# Editing an antibody against an ASCH domain-containing protein

The target is a bacterial ASCH domain-containing protein: MPALSIRQPWAWLIVHGHKDIENRDWPTNFRGRLLVHAGQTMARRYYDETCEELLRMGLLPASMPAYEDLPRGGFVGWAHVTDCRQHHPSPWKQDGSHGFVLRDSSPIPFVPFKGRLGFFNVPKEAVPS

The starting antibody Fv, numbered sequentially along each chain: VH: EVQLVQSGAEVKKPGASVKVSCKASGYISTYLVIHWVRQAPGQGLEWIGGINLNNGFTVYRRKFQGRVTMTADTSTSTVYMELSSLRSEDTAVYYCARPPGTIGLPVWGQGTLVTVSS VL: DVQVTQSPSSLSASVGDRVTITCRSSQSLRYRNGKNLLSWYLHKPGKAPQLLIYEASKRASGVPDRFSGSGSGTDFTLTISSLQPEDFATYYCMQNLKLPITFGQGTKVEIK

In silico complex, binder last:
């Protein structure tokens, strides 16, 4: 199963259906169902600054977990990559990025797993179906 | 549409506190963020801070840090702004406002006049 | 803090005049999604501020087409193509790229 490691809180925002673009500095031809891995690294300052930005922009969900409650270093859910665009009207699209367009996201119970750079393959036994 | 309705005018003495309410009514999205902005007589608009209604996350402008507290009551869809240690310079109309997405502050409450006088 | 500065601070104009107000930011207001996070508000005494323009150039719902916004980066303009009697007000630009959110000092438009 293809997986991608994404920093918190962005991974949470994706799997709960709030964020519809994953921004990368590299393009992809991958399309299909993606297992979302929450990366290990999230400094408290990074979390606080991200929440301040989202609050200012009106994009901070009411259900956003506290810093201490965001799972890190494992699988957090699914998404579906439908396109890869350099330009997209979503408020989540970063200028100058390759935006992976996402739909049909859903959370799963956290599964600890060491992430890897880029897309990586995960045995189906690693995540309960 | 969402409407924001604020509590009535207040008259306070220096050193007191004031608590202004802002009730959101109408269709409410999962993003309920409220900003507070004030205008003193003869002055421009000044942002005070913001609060996420559901989880209580707050951010305050540095000059108000330590004197302002914003709280939320999700059961009544109401946010509160409390300003303590009032000075005459705090005499102003206080507004609550909310953004939907990135379009600035399109919905404002009617304003609450707070007068601080001895 | 990001400062935004308006010009002029006041003006007098007749009904039907074209009015132009400028807003200059101390730094670029271009967000990573390519949008310029500058808004324009109309404010009349005793009323709440009314959003006119957002993302530098987009008209808010219900705002007459005589109001238009332009500019990018650090330099922005609000234009009223044909001033009406109800346009007597103070106008503010606002940036929301960075906290604290900041407003221009205001431009008072007087109808003669």
């Amino acid at each position: 199963m293809p997986a991608l490691s994404i920093r918190q809180p962005w991974a949470w925002l994706i799997v709960h259906g709030h964020k519809d673009i994953e921004n990368r500095d590299w393009p992809t031809n991958f399309r299909g169902r993606l297992l979302v891995h929450a990366g290990q690294t999230m400094a408290r300052r990074y979390y606080d600054e991200t929440c301040e930005e989202l609050l200012r922009m009106g994009l901070l969900p009411a259900s956003m977990p506290a810093y201490e409650d965001l799972p890190r270093g494992g699988f957090v859910g699914w998404a579906h990559v439908t396109d890869c665009r350099q330009h997209h009207p979503s408020p989540w699209k970063q200028d100058g990025s390759h935006g992976f367009v996402l739909r049909d996201s859903s959370p799963i119970p956290f599964v600890p797993f060491k992430g890897r750079l880029g897309f990586f393959n995960v045995p189906k036994e690693a995540v309960p179906s | 549409e969402v409407q924001l309705v604020q509590s009535g005018a207040e008259v306070k003495k220096p050193g007191a506190s004031v608590k202004v309410s802002c009730k959101a009514s109408g269709y409410i999205s999962t993003y309920l963020v409220i900003h507070w902005v004030r205008q003193a007589p003869g002055q421009g608009l000044e942002w005070i801070g913001g609060i996420n209604l559901n989880n209580g996350f707050t951010v305050y402008r540095r000059k108000f840090q330590g004197r302002v507290t914003m709280t939320a009551d999700t059961s009544t869809s109401t946010v509160y702004m409390e300003l303590s240690s009032l000075r005459s310079e705090d005499t102003a109309v206080y507004y609550c406002a909310r953004p939907p997405g990135t379009i600035g502050l399109p919905v404002w409450g009617q304003g609450t006049l707070v007068t601080v006088s001895s | 803090d990001v400062q935004v500065t308006q010009s002029p601070s006041s003006l007098s104009a007749s009904v039907g005049d074209r009015v132009t107000i400028t807003c200059r930011s101390s730094q670029s207001l271009r967000y990573r999604n390519g949008k310029n996070l500058l808004s324009w508000y109309l404010h009349k005494p005793g009323k709440a501020p009314q959003l006119l323009i957002y993302e530098a150039s987009k008209r808010a719902s219900g705002v007459p087409d005589r109001f238009s916004g332009s500019g990018s980066g650090t330099d922005f303009t609000l234009t009223i193509s044909s001033l009406q009697p109800e346009d007597f007000a103070t106008y503010y630009c606002m940036q929301n790229l960075k906290l604290p959110i900041t407003f221009g000092q205001g431009t008072k438009v007087e109808i003669k």

All structures and binding outcomes here are predictions, with no measurements behind them.

## Step 1

What do heavy-chain T30->D, Y31->E and N54->H do to the strength of the complex?

Result: They are predicted to weaken it.

In the parent sequence (the best design so far), heavy-chain Y31 hydrogen-bonds to target H18 and rests against L59, L60 and P61, while heavy-chain T30 and N54 contact target A62. The variant cannot be placed reliably. Glutamate probably suits that nonpolar patch poorly, though any of the edits could contribute.

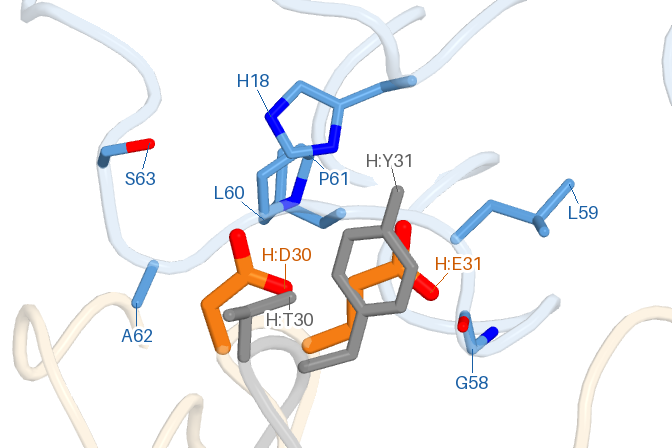
Heavy-chain Y31->E and T30->D, with old side chains gray, new ones orange, and target residues, including H18, L59 and A62, blue. Dashes in these pictures mark polar contacts in a single prediction; the text counts only contacts that most of the models share.

## Step 2

How does a variant with heavy-chain T30->Q and F57->V plus light-chain I101->D compare with the parent sequence?

Result: Its predicted affinity falls short.

Heavy-chain F57 lies against target C51, E52 and L55, a helical surface that valine may be too short to cover. Heavy-chain T30 bonds through its backbone, and light-chain I101 has no stable target contact. With the variant's binding geometry uncertain, the cause stays open.

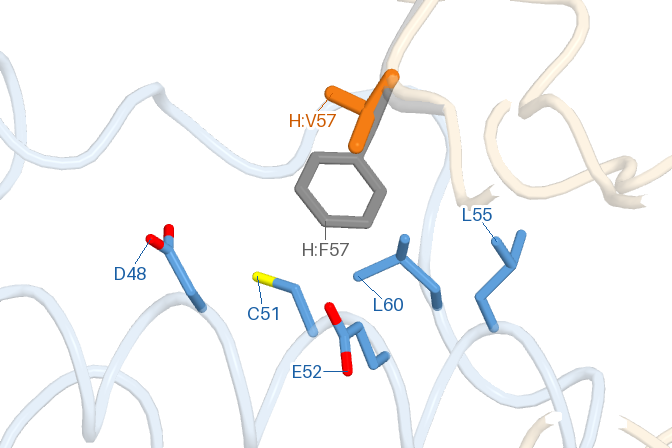
Heavy-chain F57->V, overlaid on the parent's pose, near target C51, E52 and L55.

## Step 3

Is the heavy-chain N52->Q variant at least as good as the parent sequence?

Result: No, it is predicted to bind less well.

In CDR-H2, N52 hydrogen-bonds to the backbone of target L60 and P61. Glutamine carries the same amide one carbon farther out, which may spoil that fit in this sequence, but there is no dependable model to check.

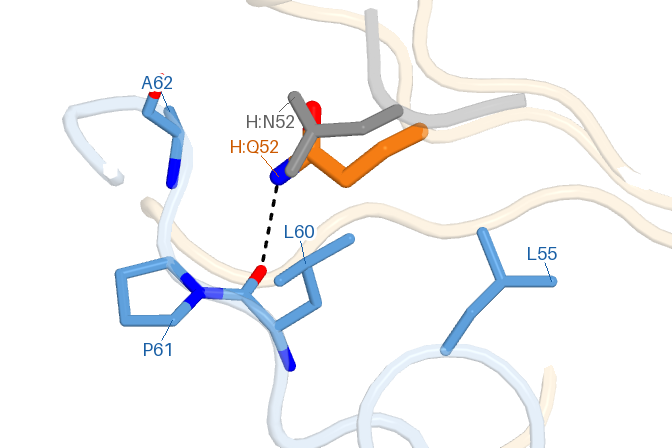
Heavy-chain N52->Q beside target L55, L60, P61 and A62.

## Step 4

Is binding impaired by heavy-chain N55->H and F57->I with light-chain L97->D?

Result: Yes, predicted binding is impaired.

In the parent sequence, heavy-chain N55 bonds to the backbone of target M64, and the backbone of light-chain L97 bonds to target R56. The new contacts are unresolved. Losing the flat ring of heavy-chain F57 against the target helix is one plausible cost.

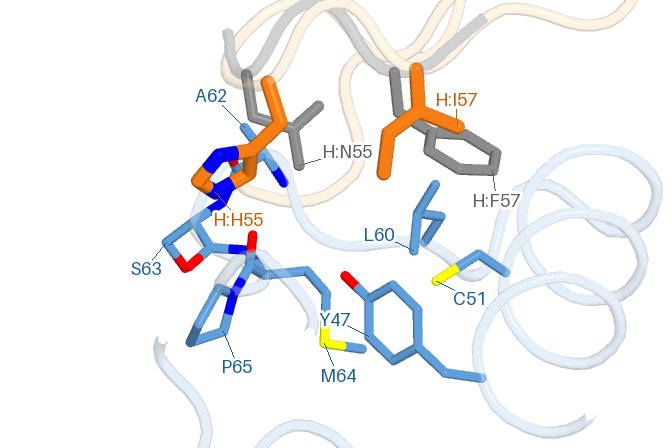
Heavy-chain N55->H and F57->I near target C51, L60 and M64.

## Step 5

What happens to the complex with heavy-chain T30->D, F57->Y and G101->T?

Result: It is predicted to grow stronger, and all three edits carry forward.

Heavy-chain D30 keeps the backbone pairing with target A62, adds a hydrogen bond to that backbone and touches P61. Heavy-chain Y57 stays on target C51 and L55 while trading E52 for L60. Heavy-chain T101, like the glycine, only grazes the target.

Elsewhere, heavy-chain Y31 gains contact with target G58 as heavy-chain P99 loses it. Heavy-chain N55 now bonds to the target backbone at A62, and N52 loses its bond at target P61. No single edit can take the credit.

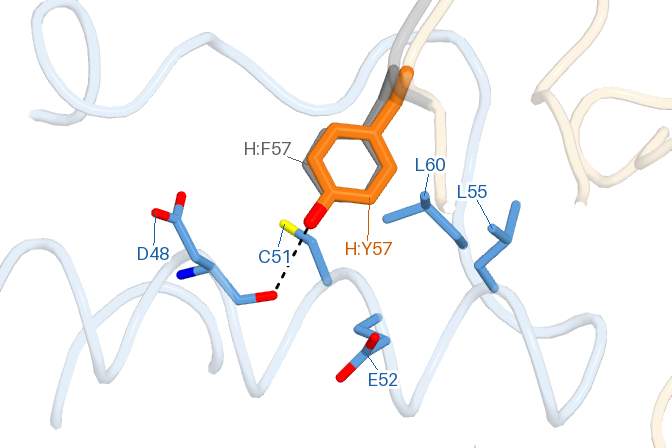
Heavy-chain F57->Y with target C51, E52, L55 and L60.

## Step 6

How does heavy-chain T102->S with light-chain N33->G and N96->D measure up to the parent sequence?

Result: Its computed affinity falls far short.

Heavy-chain T102 leans on target M57, light-chain N33 bonds to the backbone of target P91, and the backbone of light-chain N96 bonds to target R56. Serine lacks threonine's methyl group and glycine has no side chain, so lost contacts are plausible, although the variant's placement is unclear.

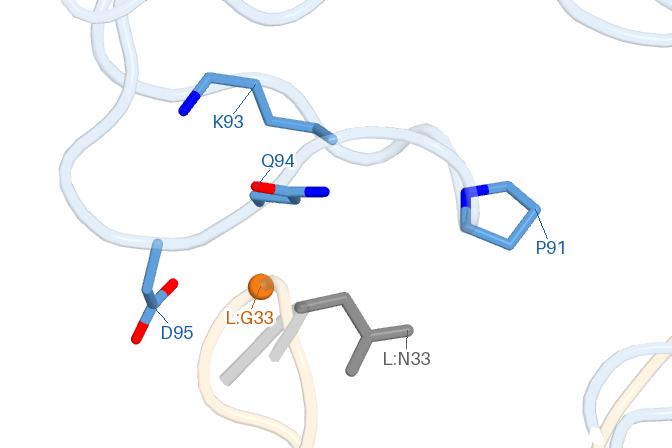
Light-chain N33->G, overlaid on the parent's pose, near target P91, Q94 and D95.

## Step 7

Do heavy-chain Y31->R and G50->S plus light-chain Y31->R at least match the parent sequence?

Result: No, predicted binding is far weaker.

Both tyrosines combine a hydrogen bond with packing: the heavy-chain one at target H18 and G58 through P61, the light-chain one at target E53 and M57. Flexible, charged arginine probably replaces such rings poorly. Heavy-chain G50 only brushes target L55. No trustworthy structure emerges to separate these effects.

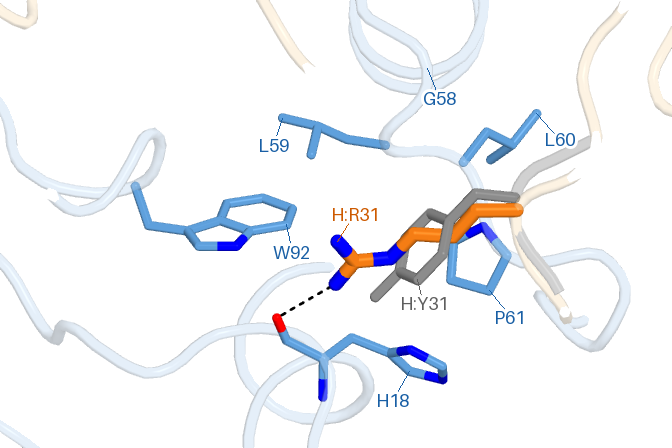
Heavy-chain Y31->R among target H18, L59, L60 and P61.

## Step 8

Does heavy-chain N55->S impair binding?

Result: Not at all; predicted binding is enhanced, and the edit is kept.

Serine still sits against target A62 but gives up asparagine's hydrogen bond to its backbone. Meanwhile, light-chain N96 gains a bond to the backbone of target R56. The local contacts do not explain the gain; perhaps the smaller side chain lets the antibody settle better.

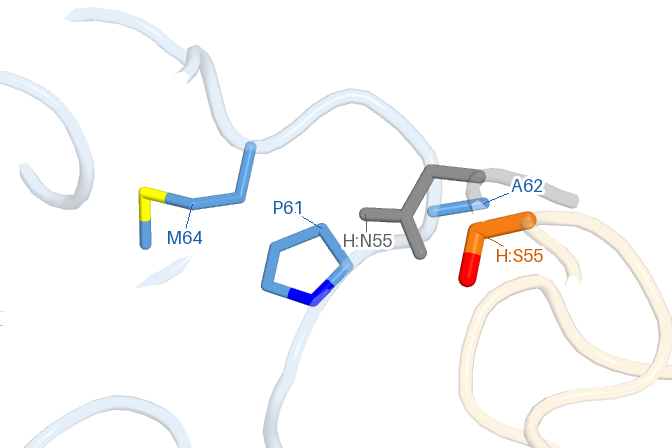
Heavy-chain N55->S next to target P61, A62 and M64.

## Step 9

What does heavy-chain N52->Q do to the complex in the current parent sequence?

Result: It greatly strengthens predicted binding and carries forward.

By now, heavy-chain N52 only skims target L55, L60 and A62. The longer glutamine packs against L55 and A62 and hydrogen-bonds to the L60 backbone, although heavy-chain D30 loses its packing on target P61 and A62.

The same edit lost in step 3, when asparagine was already well bonded. The intervening edits seem to have opened a gap that glutamine can span.

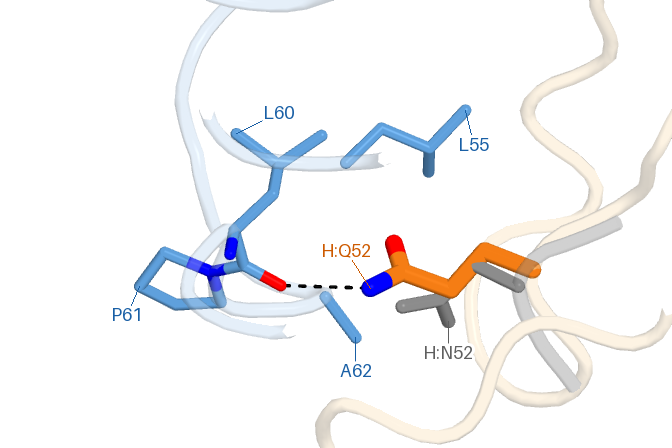
Heavy-chain N52->Q with target L55, L60, P61 and A62.

## Step 10

How does the light-chain G34->A variant compare with the parent sequence?

Result: Its predicted affinity is lower.

This CDR-L1 glycine hardly reaches target D95, whereas alanine packs against it. The added contact does not explain the loss. Possibly the loop needs glycine's backbone freedom, or a methyl group is a poor neighbor for the charged aspartate.

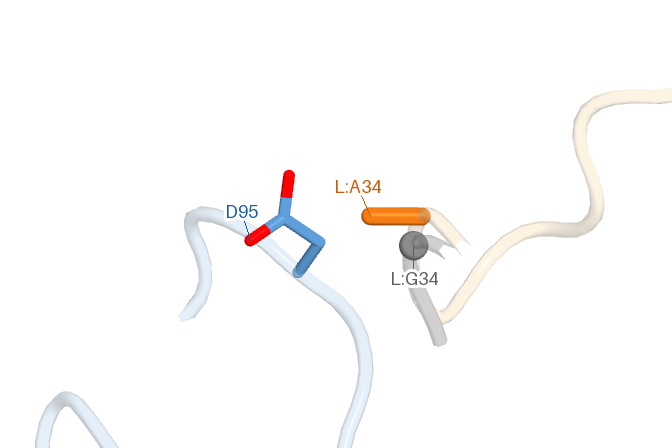
Light-chain G34->A beside target D95.

## Step 11

Does heavy-chain Y57->F clear the bar set by the parent sequence?

Result: Yes, predicted binding is about the same, and the parent sequence stays.

Tyrosine contacts target L55 and L60, while phenylalanine keeps only L55. The hydroxyl therefore looks dispensable here, with the shared aromatic ring probably doing the useful packing.

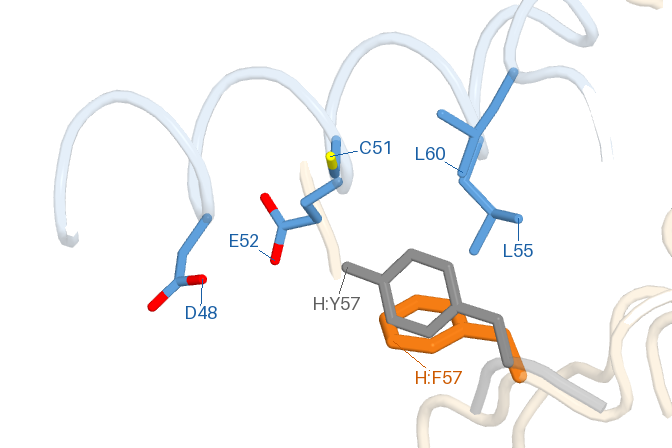
Heavy-chain Y57->F near target C51, L55 and L60.

## Step 12

Is binding hurt by heavy-chain V33->T and T101->I with light-chain Y31->W?

Result: Yes, it is predicted to be severely impaired.

Heavy-chain T101 packs against target M57 and G58, but isoleucine only grazes G58. Heavy-chain T33 still meets target L55, and light-chain W31 retains the bond to target E53 and the packing on E53 and M57. Heavy-chain D30 even gains contacts with target A62. These shifts hardly explain so large a drop, though burying threonine's hydroxyl against leucine may be costly.

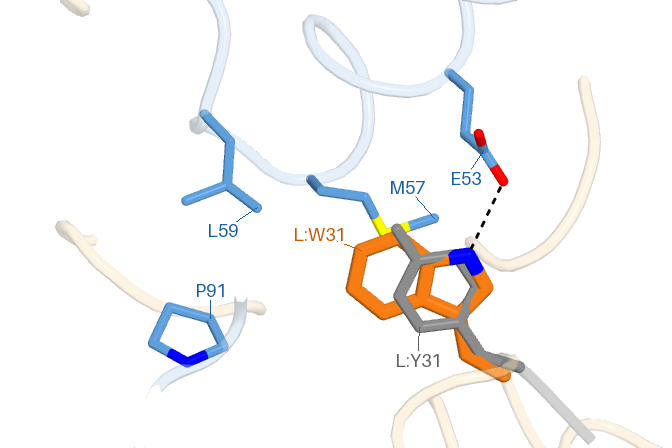
Light-chain Y31->W with target E53, M57, L59 and P91.

## Step 13

What do heavy-chain Q52->N and T101->G plus light-chain R32->Y do to the complex?

Result: They are predicted to weaken it greatly.

Heavy-chain N52 keeps the bond to target L60 but loses packing on L55 and A62. Heavy-chain G101 swaps packing for a backbone bond with target M57. Light-chain Y32 retains contacts with target Q94 and D95 but cannot form arginine's salt bridge to E53. Step 9 suggests that losing glutamine accounts for at least part of the decline.

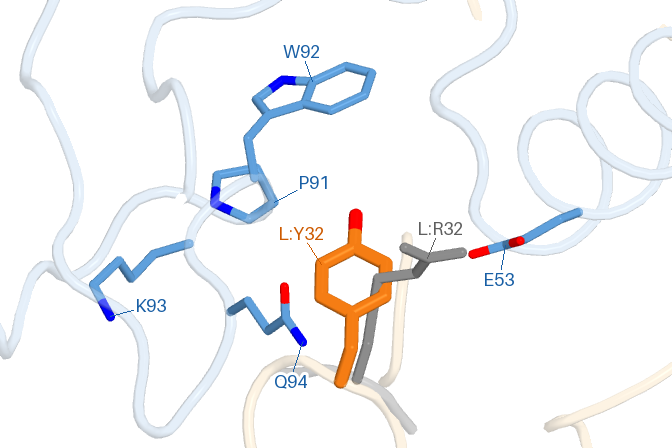
Light-chain R32->Y near target E53, K93 and Q94.

## Step 14

Where does the light-chain R32->K variant stand against the parent sequence?

Result: Its predicted affinity is a close match, and the edit is not adopted.

Lysine preserves the salt bridge to target E53, the packing on Q94 and the backbone bond with D95. Heavy-chain D30 and V59 pick up contacts with target A62 and E52, respectively, without evident benefit. Either positive side chain seems to serve.

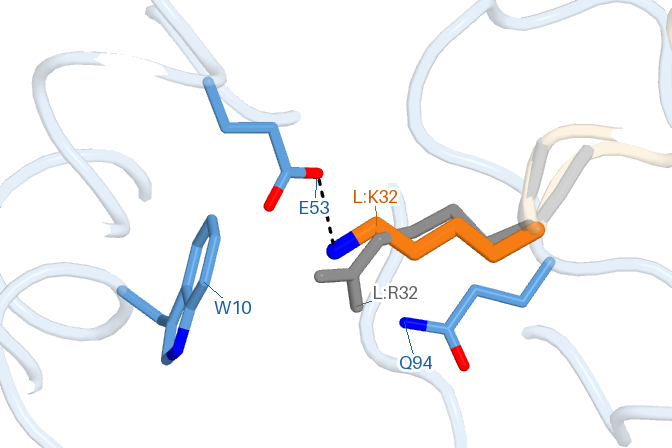
Light-chain R32->K near target W10, E53 and Q94.

## The final design and what this target wants

The best design overall: VH: EVQLVQSGAEVKKPGASVKVSCKASGYISDYLVIHWVRQAPGQGLEWIGGIQLNSGYTVYRRKFQGRVTMTADTSTSTVYMELSSLRSEDTAVYYCARPPTTIGLPVWGQGTLVTVSS VL: DVQVTQSPSSLSASVGDRVTITCRSSQSLRYRNGKNLLSWYLHKPGKAPQLLIYEASKRASGVPDRFSGSGSGTDFTLTISSLQPEDFATYYCMQNLKLPITFGQGTKVEIK

It carries heavy-chain T30->D, N52->Q, N55->S, F57->Y and G101->T, with the light chain unchanged. Its interface is confidently modeled, and it is predicted to bind far better than the start.

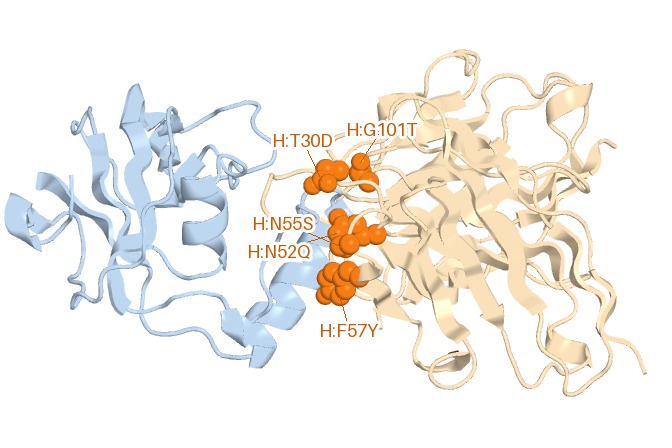
The final complex, with the target pale blue, the antibody pale orange and the changed side chains as orange spheres.

The predictions favor a binder that covers the target's largely nonpolar stretch from L55 to A62 and hydrogen-bonds to its backbone. On the heavy chain, that means tyrosine at 31, either tyrosine or phenylalanine at 57, a small serine at 55 and, once the other retained edits are present, glutamine at 52. Heavy-chain D30, V33, T101 and T102 also meet this stretch, though none is tested alone.

On the light chain, the models favor tyrosine at 31 and a positive side chain at 32, both engaging target E53, with glycine at 34. The backbones of light-chain N96 and L97 hold target R56.

The predictions argue against alanine at light-chain 34 and, more tentatively because the edits come in groups, against charged replacements for either Y31 or branched aliphatic residues at heavy-chain 57.